The starting design is a nanobody modelled against acylphosphatase, with its three CDR loops lying across a mostly helical face of the target. The structures and binding effects described here are all computed, and none has been measured.

Target sequence: MSDQRIHIFVTGKVQGVFFRQTLKTMAEKNNIFGWVKNLKDGRVEAVLEGNQEKISRMIEWSHGGPPNAQVEDVEIRNETFIGEFSKFDVLY

Starting nanobody: QVQLAETGGGLVQPGGARTLSCAASESIDSFFIMGWYRQAPGKPRELVAEISNRGLIIYGDSLKGRFTISRDNAANTVNLQMNNLAPEDTALYYCNAERFSGVDIYDYWGQGTQVTVSS

Backbone model:
Amino acid sequence: MSDQRIHIFVTGKVQGVFFRQTLKTMAEKNNIFGWVKNLKDGRVEAVLEGNQEKISRMIEWSHGGPPNAQVEDVEIRNETFIGEFSKFDVLY
Amino acid sequence: QVQLAETGGGLVQPGGARTLSCAASESIDSFFIMGWYRQAPGKPRELVAEISNRGLIIYGDSLKGRFTISRDNAANTVNLQMNNLAPEDTALYYCNAERFSGVDIYDYWGQGTQVTVSS
């Protein structure tokens, strides 16, 4: 299909469990560009751009997260694909 | 050390069906995702289907509706049911598994099983 852009917010026990670092590893393997960061309210926020099939894979992973995470919710906002990113960054 | 063994390949007539099976040397629940890829001569390897340890299924774009992937935890296999096979489905079919170790992802591949659809 085509390229997709999503903006997600992950709620749960998702900080301090390597969520951002593992999401970056997944993104790089799947040619997904964008960023991920921890929010002060305890959530993780990310923007992902890439192939629609690979984006679906990223969303599926996000619902489980790394082994020590306890993901309660993944809020997904579809956005117009821009193609503005050339890498995937962990923001601090 | 992880071994994936594919079975079920062979020669099949157009319109026929086949089930491929991938047996893993470790619990299939230990892999985030397992799946089937195929490679025809002169073409890049492409995703056929994959299934996560949470049950999400993703099919390759060109394969919708004819192939079904499933997990069999009792047999510790991931299976690909292929229906209505055509000559363009002729390829070497590989089992793949991905697992995290820390923040890294490791890929494991089987040796492949040939499916040949006679014209």
């Amino acid at each position: 299909m085509s390229d997709q852009r999503i903006h997600i917010f992950v709620t749960g026990k998702v900080q301090g469990v390597f969520f951002r670092q593992t999401l970056k590893t997944m993104a790089e393997k799947n040619n997904i560009f964008g960023w991920v960061k921890n929010l002060k309210d305890g959530r993780v926020e990310a923007v992902l751009e890439g192939n629609q099939e690979k984006i679906s894979r990223m969303i599926e992973w996000s619902h489980g997260g790394p082994p020590n995470a306890q993901v309660e919710d993944v809020e997904i906002r579809n956005e117009t694909f821009i193609g503005e990113f050339s890498k995937f960054d962990v923001l601090y | 050390q992880v071994q994936l063994a594919e079975t079920g390949g062979g020669l099949v007539q157009p319109g026929g069906a086949r089930t491929l099976s991938c047996a893993a040397s470790e619990s299939i629940d230990s892999f985030f995702i397992m799946g089937w890829y195929r490679q025809a001569p002169g073409k890049p390897r492409e995703l056929v289907a994959e299934i996560s340890n949470r049950g999400l299924i993703i099919y390759g774009d060109s394969l919708k509706g004819r192939f079904t992937i499933s997990r069999d935890n009792a047999a510790n296999t991931v299976n690909l049911q292929m229906n209505n096979l055509a000559p363009e489905d002729t390829a070497l079919y590989y089992c793949n598994a991905e697992r995290f170790s820390g923040v890294d992802i490791y890929d494991y591949w089987g040796q492949g099983t040939q499916v040949t659809v006679s014209s």

Residues are numbered sequentially along each chain, not by an antibody scheme. In CDR1, F32 rests against the target's M26 and W61, and I33 against its R57. CDR2 gathers around the target's E60, which takes a hydrogen bond from S52, a salt bridge from R54 and a contact from L56. E50, also in CDR2, pairs with the target's R57.

In CDR3, F100 covers the target's T22, M26 and W61, while I105 lies along its T25, M26 and K29. V103 reaches the target's F18 and Q21 and makes a backbone hydrogen bond to T25. The binder's E98 and D107 form salt bridges with the target's K29, and E98 also with R57. Framework residue D61 sits near a like charge, the target's E53.

Each variant is made from, and compared with, the best design so far, called the template. Edits always refer to binder residues.

With L56F, the modelled interface improves. This CDR2 residue lies against the target's E60 both before and after, and the broader ring may cover more of the glutamate's side chain. The gain comes despite contacts lost elsewhere: the binder's F32, I33 and V103 draw away from M26, R57 and Q21, respectively. L56F enters the template.

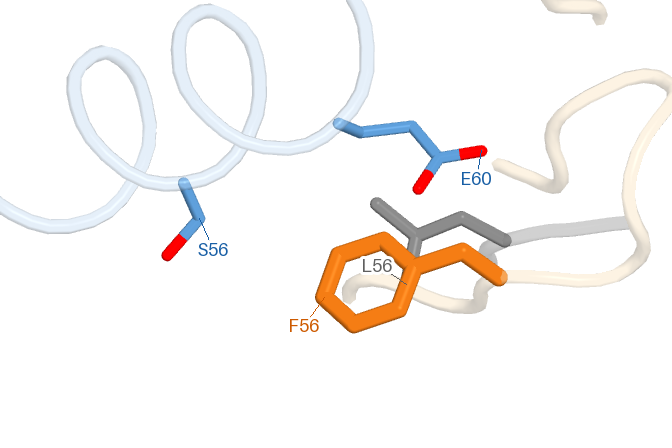
L56F beside the target's S56 and E60, with the old side chain in gray, the new one in orange and target residues in blue. Only one of the repeated predictions is pictured each time, with dashes for its possible hydrogen bonds; a bond that most other predictions lack is treated as absent in the text.

F32L/F56I ranks far worse, and the model can no longer place the binder reliably. In the template, F32 lies against the target's E60 and W61, and F56 against E60. Trading both rings for smaller aliphatic groups plausibly leaves this patch poorly covered, though the two effects cannot be separated.

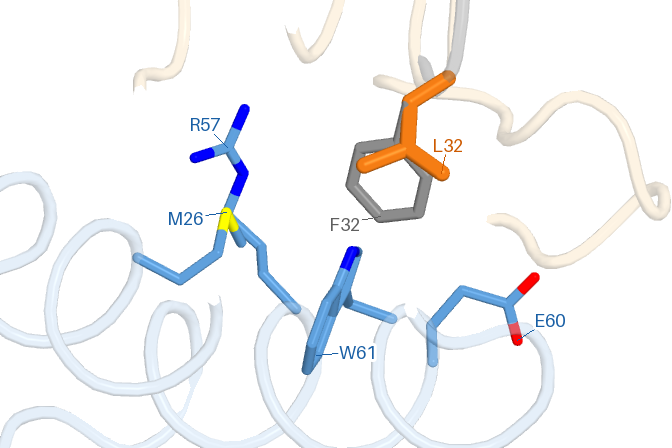
F32L laid onto the template's pose, with the target's M26, R57, E60 and W61.

The CDR3 pair E98M/F100W is a much poorer predicted binder, with no dependable binding mode. Methionine cannot keep the salt bridges that E98 makes to the target's K29 and R57. Tryptophan may also be too bulky for the space F100 fills among T22, M26 and W61. Either could account for the result.

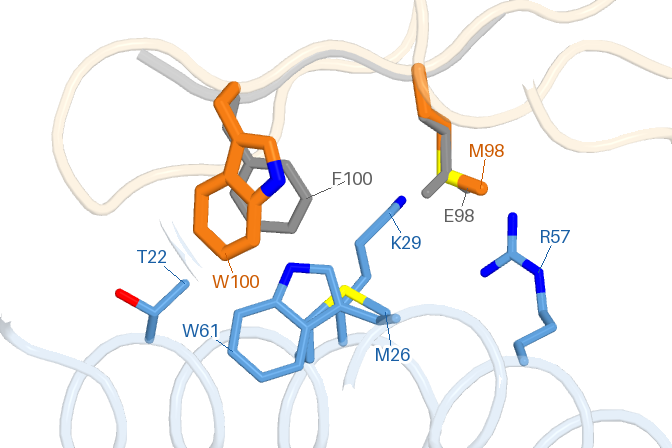
E98M and F100W superimposed on the template's pose, near the target's T22, M26, K29, R57 and W61.

F32L/Y59I is inferior by the score. L32 keeps the target's W61 but loses E60, and position 59 in CDR2 goes from grazing E53 to making no lasting contact. Elsewhere, the binder's E50, S52 and I58 lose packing against R57, E60 and S56, which new contacts from R54 to G64 and F100 to T25 apparently fail to offset. Both variants carrying F32L fall behind, suggesting that the ring matters, although neither isolates it.

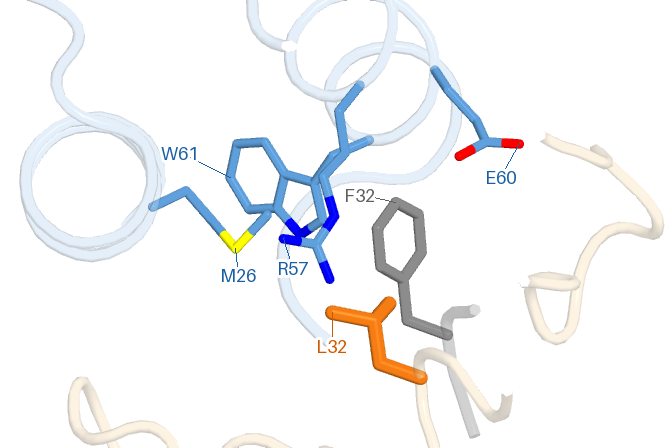
F32L among the target's M26, R57, E60 and W61.

S52Y/F100W is predicted to destabilize the complex severely, leaving the binder's position uncertain. The small S52 hydrogen-bonds to the target's E60, and a tyrosine probably cannot put its hydroxyl in the same place. Tryptophan again enlarges the side chain facing T22, M26 and W61. Crowding is plausible at either site.

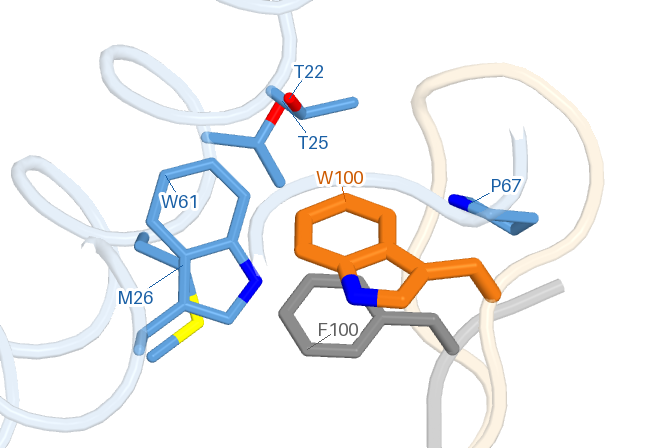
F100W with the target's T22, T25, M26, W61 and P67.

I33Y is a better predicted binder. Where the isoleucine in CDR1 only brushes the target's R57, tyrosine lies against M26, R57 and E60 and hydrogen-bonds to the R57 backbone. The binder's F100 also gains contact with T25. Tyrosine seems to suit this partly polar spot because its ring fills space while its hydroxyl finds a partner. The edit is kept.

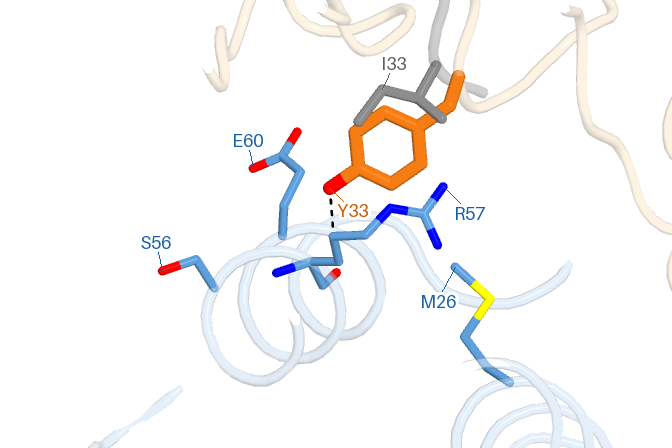
I33Y with the target's M26, S56, R57 and E60.

I58F/I105L ranks better. In CDR2, position 58 keeps the target's S56 and R57 and exchanges E53 for E60, while in CDR3 the leucine meets the same T25, M26 and K29 as the isoleucine. The binder's V103 gives up a contact with T22 and its backbone hydrogen bond to T25. The new ring may fit the helix surface more closely, but neither edit is tested alone. Both join the template.

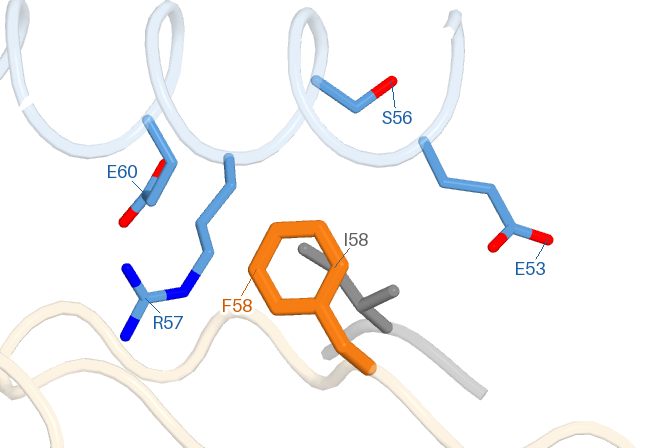
I58F beside the target's E53, S56, R57 and E60.

Under F32I/F100I, the modelled interface deteriorates sharply. Position 32 loses the target's E60 and G64, keeping only W61, and position 100 loses T25 and M26, keeping T22 and W61. The binder's F58 also leaves R57, and L105 leaves T25 and M26, although V103 regains its hydrogen bond. Short, branched side chains appear unable to span the surface that the two rings cover.

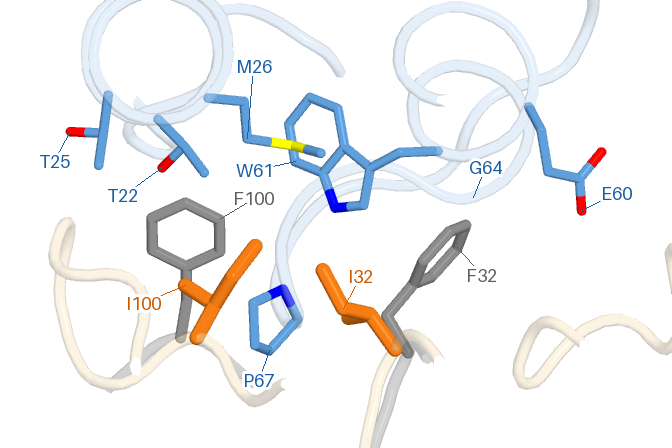
F32I and F100I with the target's T22, T25, M26, E60, W61, G64 and P67.

L105Q ranks far below the template, and the prediction settles on no reliable pose. Leucine lies against the target's T25, M26 and K29, all of which offer nonpolar surface. Glutamine is similar in size but would probably bury a polar amide there without good partners. This single edit argues for a hydrophobic residue at 105.

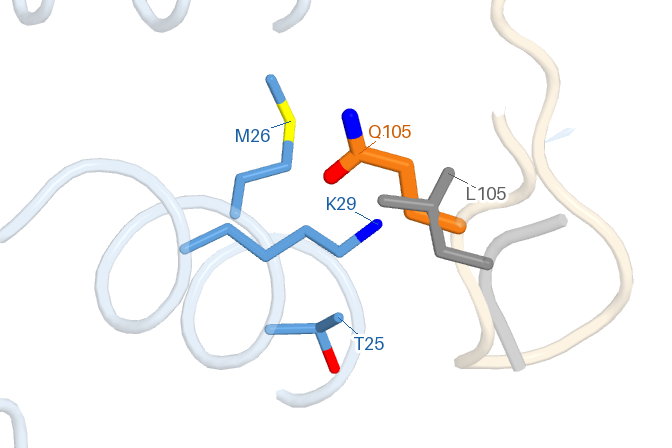
L105Q next to the target's T25, M26 and K29.

F56R leaves the ranking essentially unchanged. Arginine rests against the target's E60 just as phenylalanine does, with no salt bridge despite the opposite charges. A long side chain with a flat end may simply provide similar cover. The template keeps F56.

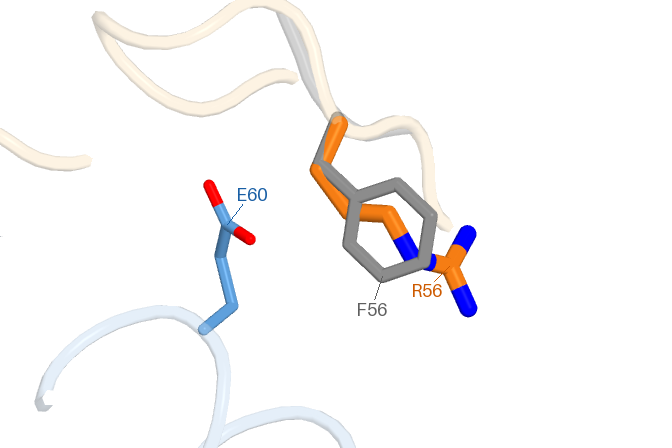
F56R beside the target's E60.

F58Y/D107E is far inferior by the score. Y58 touches and hydrogen-bonds to the target's E53, but gives up the contacts F58 has with S56, R57 and E60. In CDR3, E107 retains the salt bridge to K29. The contacts point toward the displaced ring as the cost, though the longer acid may contribute. A new hydrogen bond need not repay lost packing.

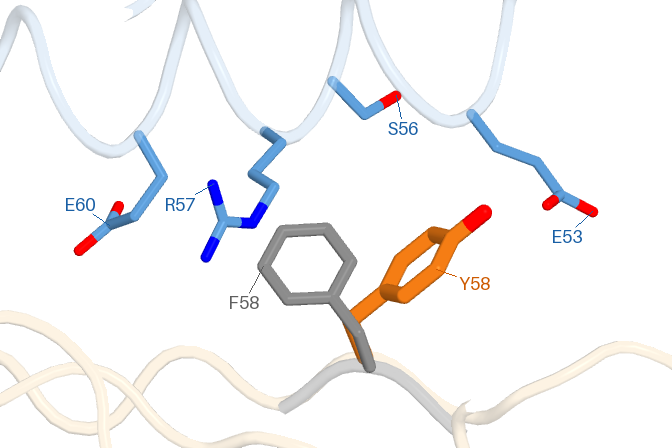
F58Y with the target's E53, S56, R57 and E60.

R54K makes a far poorer predicted binder. Arginine in CDR2 forms a salt bridge with the target's E60 and lies against H63, whereas lysine holds no steady contact. The binder's Y33 and S52 lose E60 too, including the serine's hydrogen bond. Positive charge alone seems insufficient, and the reach and flat, multi-donor end of arginine probably help organize this cluster.

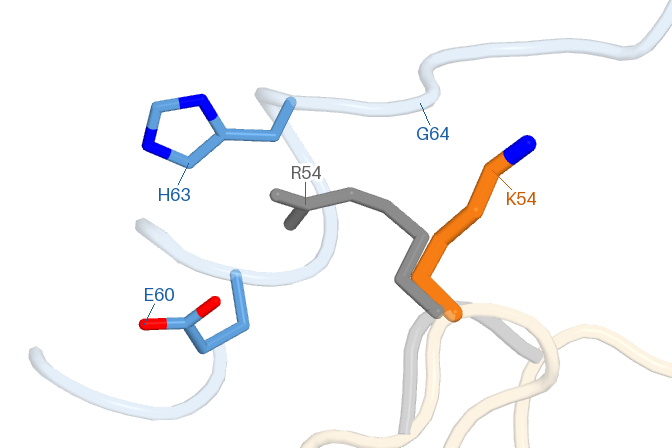
R54K near the target's E60, H63 and G64.

N53K/F56R is superior by the score. Position 53 in CDR2 has no persistent target contact as either residue, and R56 rests against the target's E60 as F56 does. Since F56R alone is neutral on the same template, the gain appears to come from N53K or from the combination. The contacts do not explain it, though added positive charge near E60 is one possibility. Both edits are carried forward.

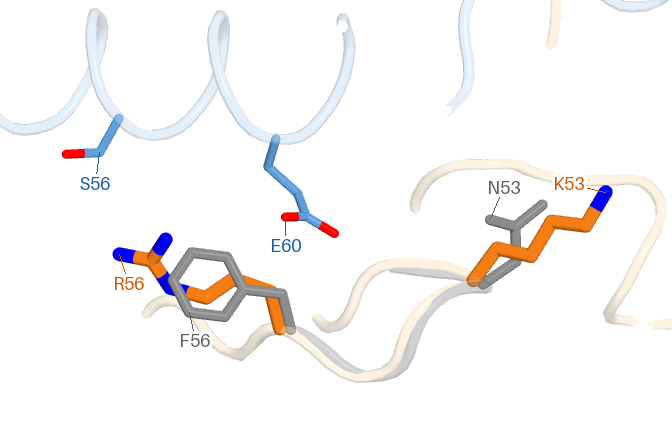
N53K and F56R with the target's S56 and E60.

S52K is predicted to destabilize the complex greatly, and no trustworthy pose emerges. Lysine could in principle pair with the target's E60, but it replaces a compact serine that already touches and hydrogen-bonds to it. There is probably too little room for the longer chain, whatever its charge.

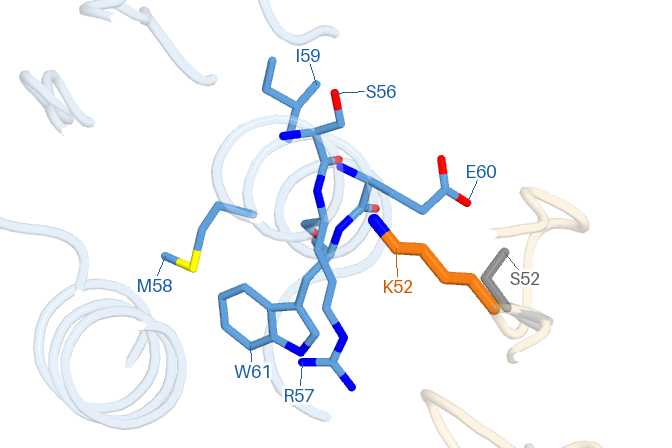
S52K laid onto the template's pose, beside the target's S56, R57, E60 and W61.

R54V/F100L ranks much worse, with the binder's placement unresolved. Valine cannot supply the salt bridge to the target's E60 and is probably too short to reach H63. Leucine offers less surface than phenylalanine to T22, T25, M26 and W61. R54K already shows that position 54 is sensitive, so the share due to F100L is unknown.

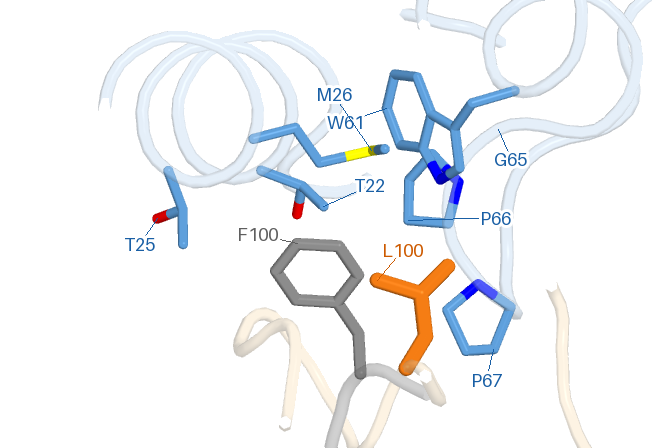
F100L among the target's T22, T25, M26, W61 and P67.

With S52I, the modelled interface deteriorates badly. Isoleucine still touches the target's E60 but cannot hydrogen-bond through its side chain, and the binder's Y33 loses its own contact with E60. A new salt bridge from R56 to E60 does not rescue the variant. As with tyrosine and lysine, a larger residue seems to disturb a close fit.

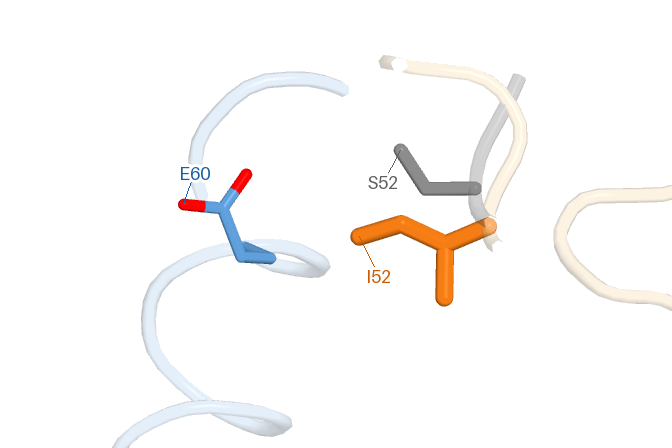
S52I beside the target's E60.

The best design overall is the template produced by N53K/F56R. It differs from the start by I33Y/N53K/L56R/I58F/I105L, ranks far better, and has a confidently predicted interface.

Final nanobody: QVQLAETGGGLVQPGGARTLSCAASESIDSFFYMGWYRQAPGKPRELVAEISKRGRIFYGDSLKGRFTISRDNAANTVNLQMNNLAPEDTALYYCNAERFSGVDLYDYWGQGTQVTVSS

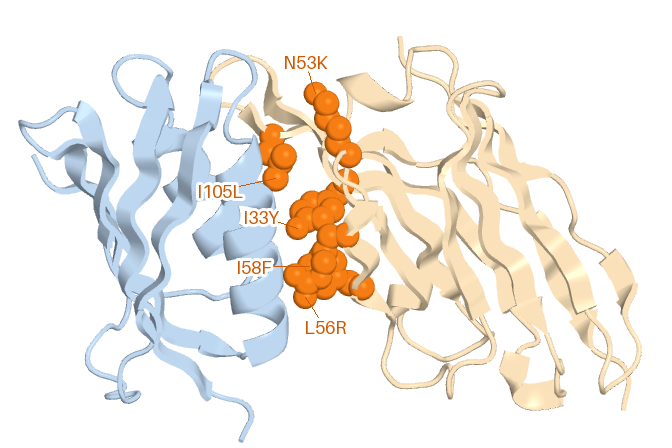
The final complex, with the target in pale blue, the binder in pale orange and the side chains that differ from the start as orange spheres.

The predictions favor a binder that surrounds the target's E60 and covers the nonpolar patch around M26 and W61. At E60, they prefer a small hydrogen-bonding serine at binder position 52, arginine at 54, and a tyrosine at 33 that also reaches the backbone of R57. Position 56 accepts phenylalanine or arginine, and lysine at 53 appears helpful alongside R56 for reasons that remain unclear.

For packing, the predictions favor phenylalanine at 32 and 100 on the target's W61, phenylalanine at 58 along S56, R57 and E60, and leucine or isoleucine at 105 against T25, M26 and K29. The evidence for those three rings comes from paired edits, so it is less certain. The acids at binder positions 50, 98 and 107 pair with the target's R57 and K29 in the best model, though none is tested alone.

The clearest things to avoid, as predicted, are a larger residue at 52, lysine at 54 and a polar amide at 105. Shrinking the ring at 32, resizing the one at 100, adding a hydroxyl at 58 and removing the charge at 98 all occur only in variants that rank worse.